# Side-chain changes in a minibinder against a 4Fe-4S domain-containing protein

The site on this 4Fe-4S domain-containing protein posed a mixed chemical problem: a binder had to cover a largely nonpolar helical surface while accommodating the charged side chains and exposed backbone of neighbouring strands and loops.

Target sequence: MGSDLKESVIQAAKLMAISARTAPKARGIDDVEIMVVADDAELEKIAKTMEEIGSELGKKFFIRDADNVRKSDALLLIGVKASKPKDLDCGGCGYPTCEEFRKAVRKSGSGYSGPSCAFQLMDLGIAVGSAVKTASLLNVDNRIMFSVGVAAIRLGLLKNSEIVLGIPLSAYGKSIYFDRKPKT

Starting minibinder, 65 residues: SSFDDLSLKEKIRFAAQTAASFAMSEEFSNEDVEFIMDLSIRVANEFYRKELGIPFYGRNSERFR

Here is the predicted structure of the unmutated complex.
């Protein structure tokens, strides 16, 4: 059920998407993907997928975060193709060269697979930081969520991204993202 | 001081691992995200100046957001 400010929250997501797009990227090569999700049926599909994954992994915070997504008016997804090296031979990934990185055996972890290019991870952090700085300027409530990103990957929402973060957005009289029940 | 003692390769690894950590965190704050953005820009600039002889270029690299 959306707020009376739903259209304004969707517009905020679109402005945040600009900030993610224009954030500096190594070599000026932009491997960041961005998607705004505002359709209630699509938000519900993401939330259901989050609950399924949370149950499979035994991670209760996926369930909490799914409830937050259902109550949100918009969701911003930001992802990066972490397996594509920037060809700087920086060594930050642990391989001496990007050629060695390309030859590495890929392994799946909880939610994501690696290895990941260090500059791709830094590009993602800069893009997300730029986006949430815009949200702070607008005072739109938000929280960066790993759980949303894992669900987005399962759903294939960002076709080329191997690491995705989600940022649900809302505008109520009290933020829903930090209104947690005490642990028992 | 202890960060400044790291090699450039170690600084890049730290910045990348720090950025990855909020991708996995259930309790990460927006202030922590701004710190990670600043750290990543600083380390990218250091790499560019030392290894490439030019500043890290981007439309917003001139000012912190």
């Amino acid at each position: 059920m959306g707020s009376d400010l739903k259209e304004s929250v969707i517009q905020a997501a679109k402005l945040m998407a600009i900030s993610a797009r224009t954030a500096p990227k190594a070599r000026g090569i932009d491997d960041v993907e961005i998607m705004v999700v505002a359709d209630d049926a699509e938000l519900e599909k993401i939330a259901k997928t989050m609950e399924e994954i949370g149950s499979e992994l035994g991670k209760k915070f996926f369930i909490r975060d799914a409830d937050n997504v259902r109550k949100s008016d918009a969701l911003l997804l930001i992802g990066v193709k972490a397996s594509k090296p920037k060809d700087l031979d920086c060594g930050g990934c642990g391989y001496p060269t990007c050629e060695e990185f390309r030859k590495a055996v890929r392994k799946s972890g909880s939610g994501y697979s690696g290895p990941s290019c260090a500059f791709q991870l830094m590009d993602l952090g800069i893009a997300v930081g730029s986006a949430v700085k815009t949200a702070s300027l607008l005072n739109v409530d938000n929280r960066i969520m790993f759980s949303v990103g894992v669900a987005a990957i399962r759903l294939g929402l960002l076709k080329n991204s191997e690491i995705v973060l989600g940022i649900p957005l809302s505008a109520y009289g009290k933020s829903i993202y930090f209104d947690r029940k005490p642990k028992t | 001081s202890s960060f400044d003692d790291l090699s450039l390769k170690e600084k890049i690894r730290f910045a990348a691992q720090t950025a990855a950590s909020f991708a996995m965190s259930e309790e990460f704050s927006n202030e922590d995200v701004e710190f990670i953005m600043d750290l990543s820009i600083r380390v990218a600039n250091e790499f560019y100046r030392k290894e490439l002889g030019i500043p890290f270029y981007g439309r917003n690299s001139e000012r912190f957001r």

All structures, and all verdicts on whether a change strengthened, weakened or maintained binding, were computed rather than measured. Each round altered the parent sequence, meaning the best design up to that point, and was compared with it.

## 1. L52V

Binder Leu52, in helix 2, only grazed target Leu88. Shortening it to valine gave a predicted loss, and leucine stayed. The variant could not be placed reliably on the target, so no contacts explained the result, although valine's weaker preference for helices may have contributed.

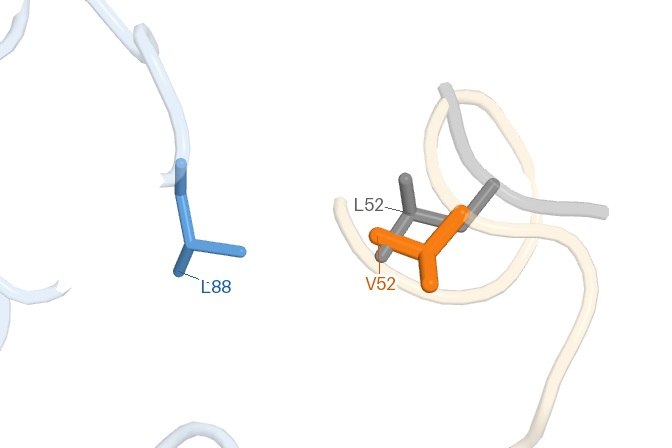
L52V beside target Leu88, with the old side chain gray, the new one orange and the target blue. Each close-up shows one of several predicted models, with close polar atoms joined by dashes; the text counts only contacts that most of the models share.

## 2. V33G

Binder Val33, in helix 2, rested against target Val128, Val132 and Ile144. The glycine variant was a better predicted binder and became the parent sequence. Gly33 made only light contact with target Gly125, Gly129, Val132 and Ile144, but binder Glu34 now reached target Lys133, and binder Ile36 met target Gly125. Removing the side chain probably let the two helices settle closer together.

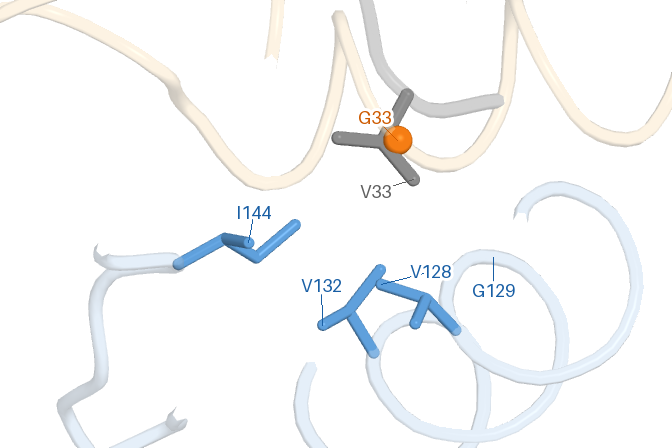
V33G with target Val128, Gly129, Val132 and Ile144.

## 3. N30A

Binder Asn30, early in helix 2, touched target Val132 and hydrogen-bonded to target Asn142. Alanine brought a predicted gain and was carried forward. It kept the Val132 contact and gave up the hydrogen bond. Meanwhile, binder Phe28 formed a backbone-to-backbone hydrogen bond with target Ile144, and binder Ser29 met target Phe178. Better seating of this binder loop plausibly outweighed the lost bond.

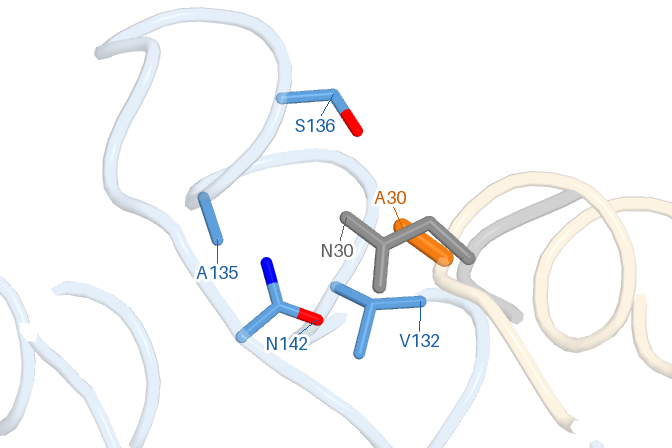
N30A with target Val132, Ala135, Ser136 and Asn142.

## 4. M37F

Binder Met37, in helix 2, lay across target Ile126, Gly129 and Ser130. Phenylalanine left predicted binding about the same and was not adopted. The ring covered those residues plus target Lys133, which also formed a salt bridge with binder Asp38. Methionine apparently covered this patch well enough already.

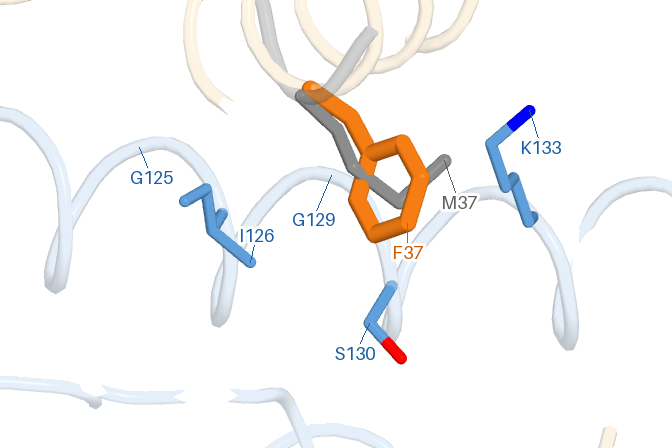
M37F with target Gly125, Ile126, Gly129, Ser130 and Lys133.

## 5. E34Q

Binder Glu34, in helix 2, leaned on target Lys133 and hydrogen-bonded to target Ser136. Glutamine was expected neither to help nor to hurt, so glutamate remained. The amide preserved both contacts, suggesting that neither needed a negative charge. Elsewhere, binder Tyr57 met target Pro24, while binder Glu27 lost a salt bridge to target Arg180.

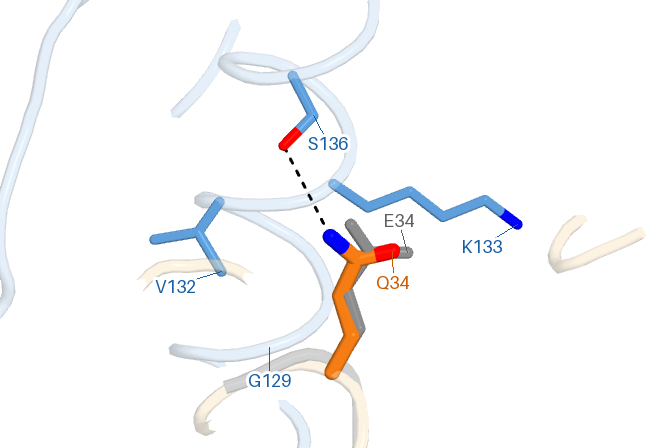
E34Q with target Gly129, Val132, Lys133 and Ser136.

## 6. E34Y

The same binder glutamate, contacting target Lys133 and Ser136, was next replaced by tyrosine. Predicted binding held level, and the parent sequence stood. Tyrosine kept both interactions and added target Val132. Binder Met24 and Arg59 gained contacts with target Tyr112 and Thr22, respectively, and binder Glu27 paired with target Arg143. Why these additions brought no benefit was unclear.

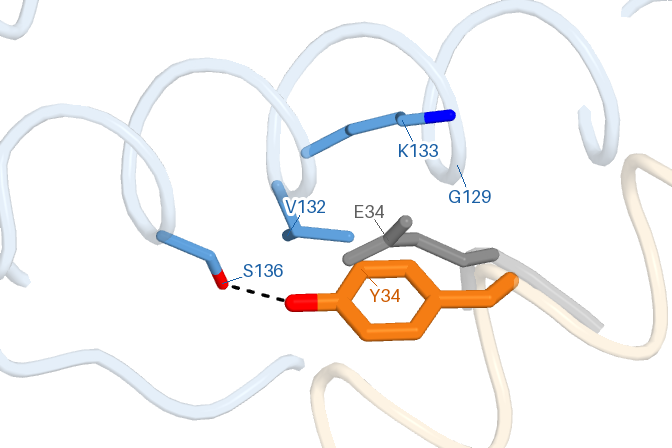
E34Y with target Gly129, Val132, Lys133 and Ser136.

## 7. E26D

Binder Glu26, in the loop between helices 1 and 2, lay against target Phe61 and made a backbone hydrogen bond to target Arg143. Aspartate gave a comparable predicted binder and was not retained. The backbone bond survived, while the shorter side chain exchanged the Phe61 contact for a salt bridge with target Arg64, perhaps an even trade.

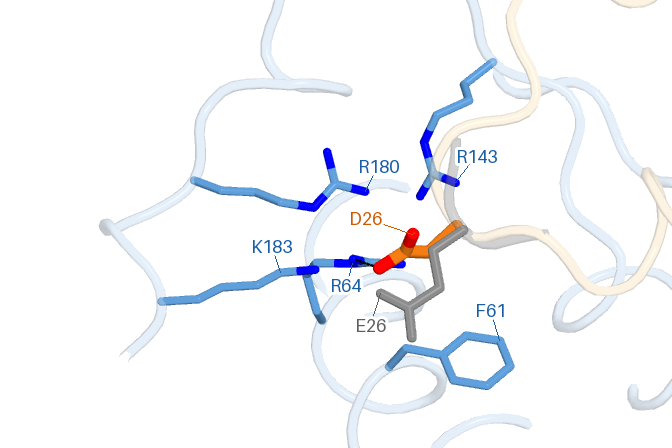
E26D with target Phe61, Arg64, Arg143, Arg180 and Lys183.

## 8. A30H

Binder Ala30 touched target Val132. Histidine produced no appreciable predicted change, and alanine was kept. The ring also rested on Val132 without finding another partner, suggesting that a larger residue could fit here but offered nothing extra.

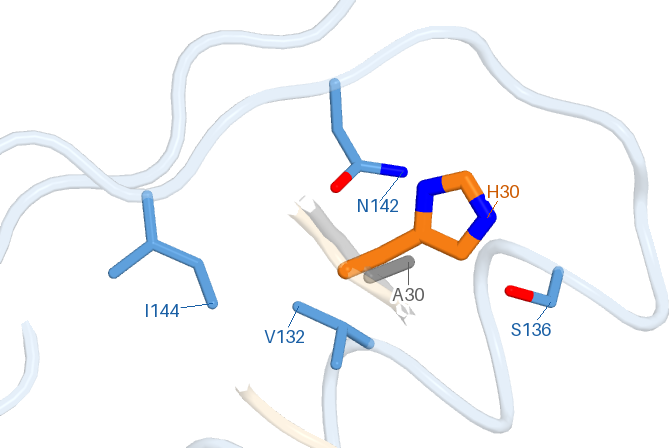
A30H with target Val132, Ser136, Asn142 and Ile144.

## 9. Y48F

Binder Tyr48, in helix 2, hydrogen-bonded to the backbone of target Arg27. Removing its hydroxyl was predicted to be neutral, and tyrosine stayed. Phenylalanine lacked the bond but nestled among target Ala26, Arg27, Leu88 and Phe119, so nonpolar contact may have compensated.

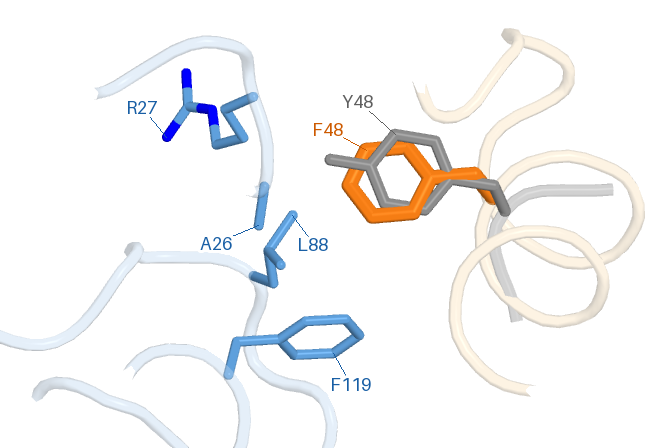
Y48F with target Ala26, Arg27, Leu88 and Phe119.

## 10. M37A

Binder Met37, spanning target Ile126, Gly129 and Ser130, was cut back to alanine. Neither a gain nor a loss was predicted, and the change was set aside. Alanine still touched Ile126 and Gly129, though not Ser130, and binder Met24 picked up target Tyr112. The outer part of the methionine side chain seemed dispensable.

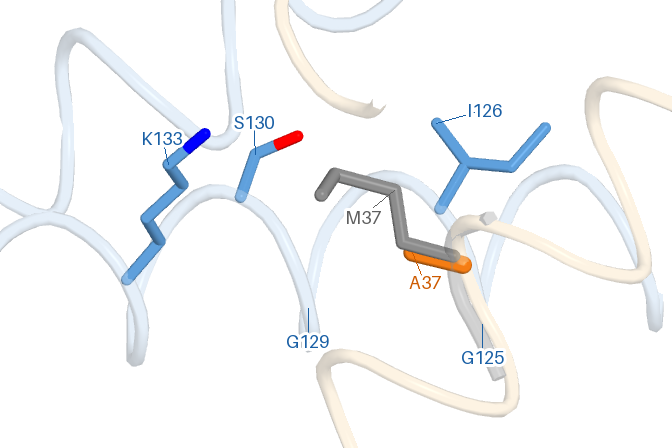
M37A with target Gly125, Ile126, Gly129, Ser130 and Lys133.

## 11. A30L

Binder Ala30, against target Val132, was changed to leucine. This variant was a poorer predicted binder and was dropped. Leucine reached target Ser136 as well as Val132, and binder Glu27 gained a salt bridge to target Arg143, but the backbone bond between binder Phe28 and target Ile144 disappeared. Since histidine had been tolerated, size alone was an unlikely cause. Leucine's branched shape may have unseated the adjoining loop.

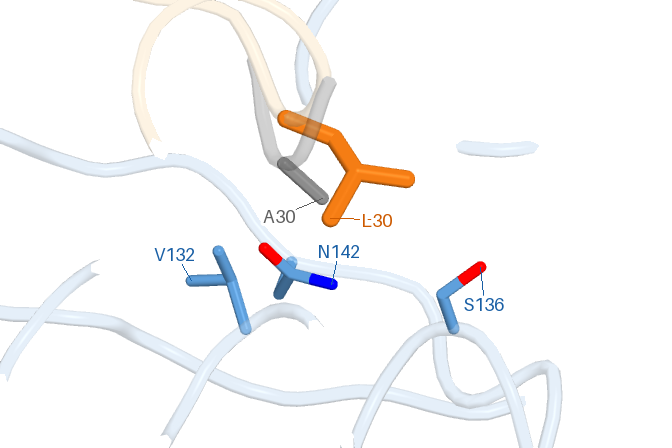
A30L with target Val132, Ser136 and Asn142.

## 12. F22I

Binder Phe22, in helix 1, had touched target Gly125 and Leu165 in the starting design but had no consistent partner in the parent sequence. Isoleucine made little predicted difference and was not kept. It likewise formed no lasting contact, suggesting that this position now contributed little to the interface.

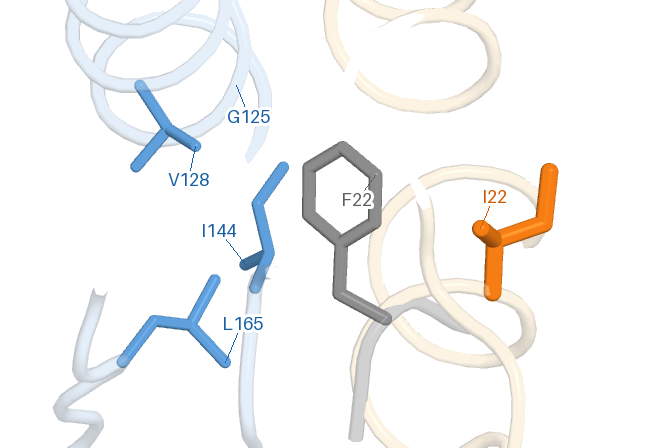
F22I with target Gly125, Val128, Ile144 and Leu165.

## 13. M37E

Glutamate replaced binder Met37 over target Ile126, Gly129 and Ser130. Predicted binding was essentially unchanged, so methionine remained. Glutamate kept those contacts, hydrogen-bonded to Ser130 and formed a salt bridge with target Lys133. The cost of stripping water from the carboxylate may have cancelled these additions. Together with phenylalanine and alanine, it marked this position as permissive.

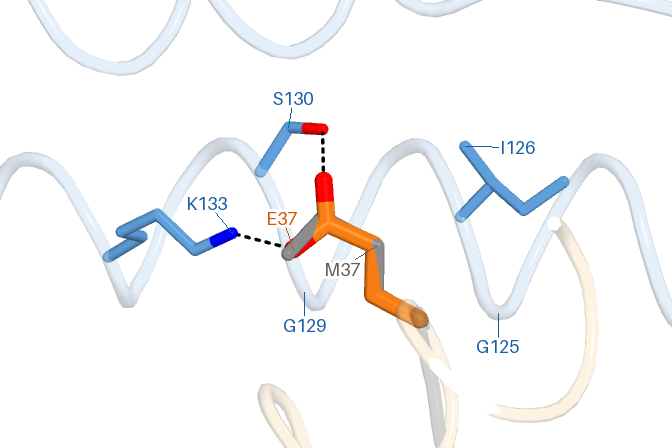
M37E with target Gly125, Ile126, Gly129, Ser130 and Lys133.

## 14. S29D

Binder Ser29, in the loop just before helix 2, sat against target Phe178. The aspartate variant matched the parent sequence in predicted binding and was not taken further. It made the same contact, and its charge found no target partner, which probably explained the lack of effect.

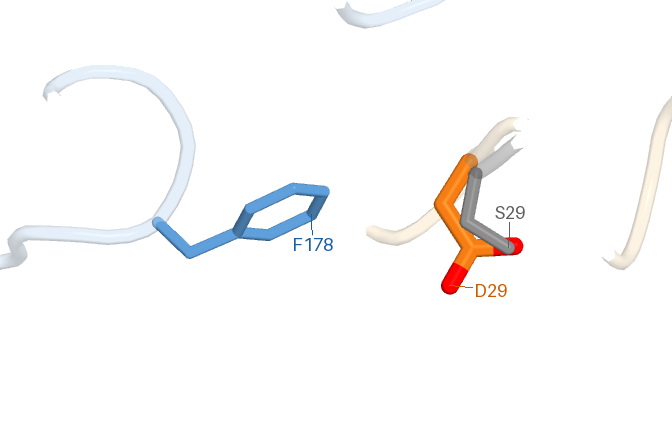
S29D with target Phe178.

## 15. A19V

Binder Ala19, in helix 1, only brushed target Leu121. Valine was expected to help and entered the parent sequence. It packed against Leu121 and extended to target Gly125. Its added methyl groups probably filled space over the target helix, where glycine left room for a side chain from the binder.

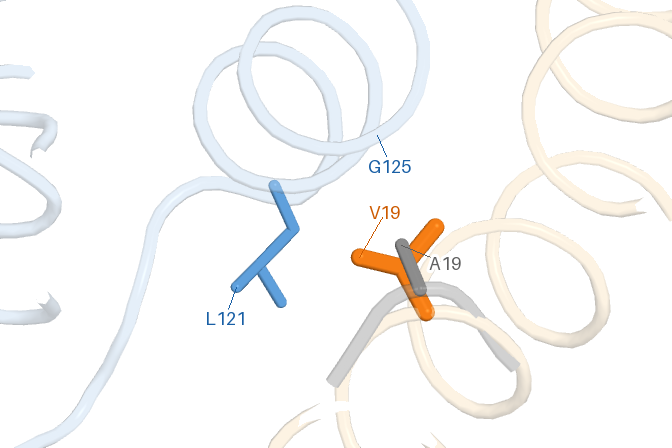
A19V with target Leu121 and Gly125.

## 16. E27Q

Binder Glu27, in the loop after helix 1, formed a salt bridge with target Arg64. With glutamine, predicted binding stayed about level, and glutamate was retained. The neutral amide held no persistent target contact. The salt bridge therefore seemed to be worth little, as is common for ion pairs that compete with water.

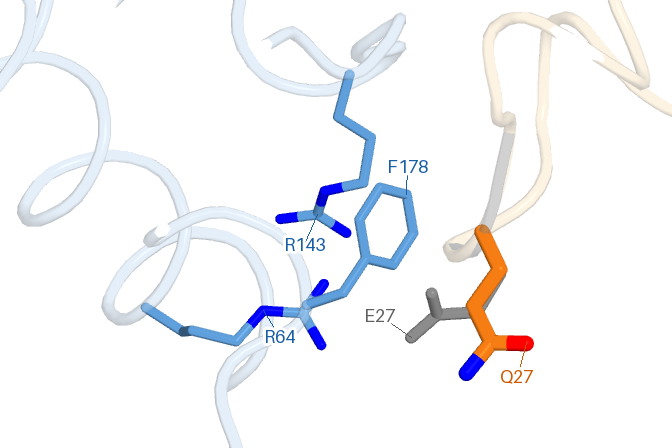
E27Q with target Arg64, Arg143 and Phe178.

## The final design and the target's preferences

The best design carried V33G + N30A + A19V. It was a far better predicted binder than the starting design, and its interface was modelled with confidence.

Final sequence: SSFDDLSLKEKIRFAAQTVASFAMSEEFSAEDGEFIMDLSIRVANEFYRKELGIPFYGRNSERFR

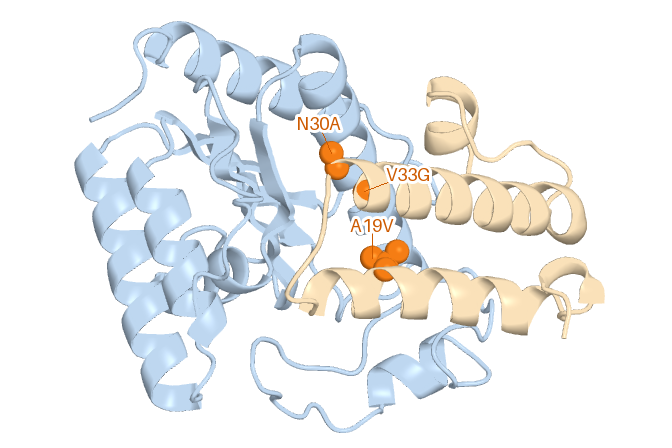
The final complex, with the target pale blue, the binder pale orange and the changes V33G + N30A + A19V as orange spheres.

The predictions favored a mostly nonpolar face built from two binder helices. In helix 1, Ile12 met target Cys90, Gly92 and Phe119, Ala15 and Ala16 covered target Ala118, Leu121 and Met122, and Met24 reached target Tyr112 and Phe146. In helix 2, Ser40, Ile41 and Val43 covered target Met122 and Ile126, while Phe47 lay on target Leu88, Cys90 and Phe119. These positions were never varied, so their individual importance remained untested.

The clearest predicted preferences concerned fit along the target helix bearing Gly125 and Gly129. They favored valine over alanine at binder position 19 and glycine over valine at 33. At 30, they favored alanine, or equally histidine, apparently because these allowed binder Phe28 to pair with the backbone of target Ile144.

The predictions argued against asparagine or leucine at binder position 30 and valine at 52. Positions 22, 26, 27, 29, 34, 37 and 48 tolerated every replacement tried, and variants with added salt bridges brought no predicted gain. Close helix packing and an intact backbone hydrogen bond appeared to matter more.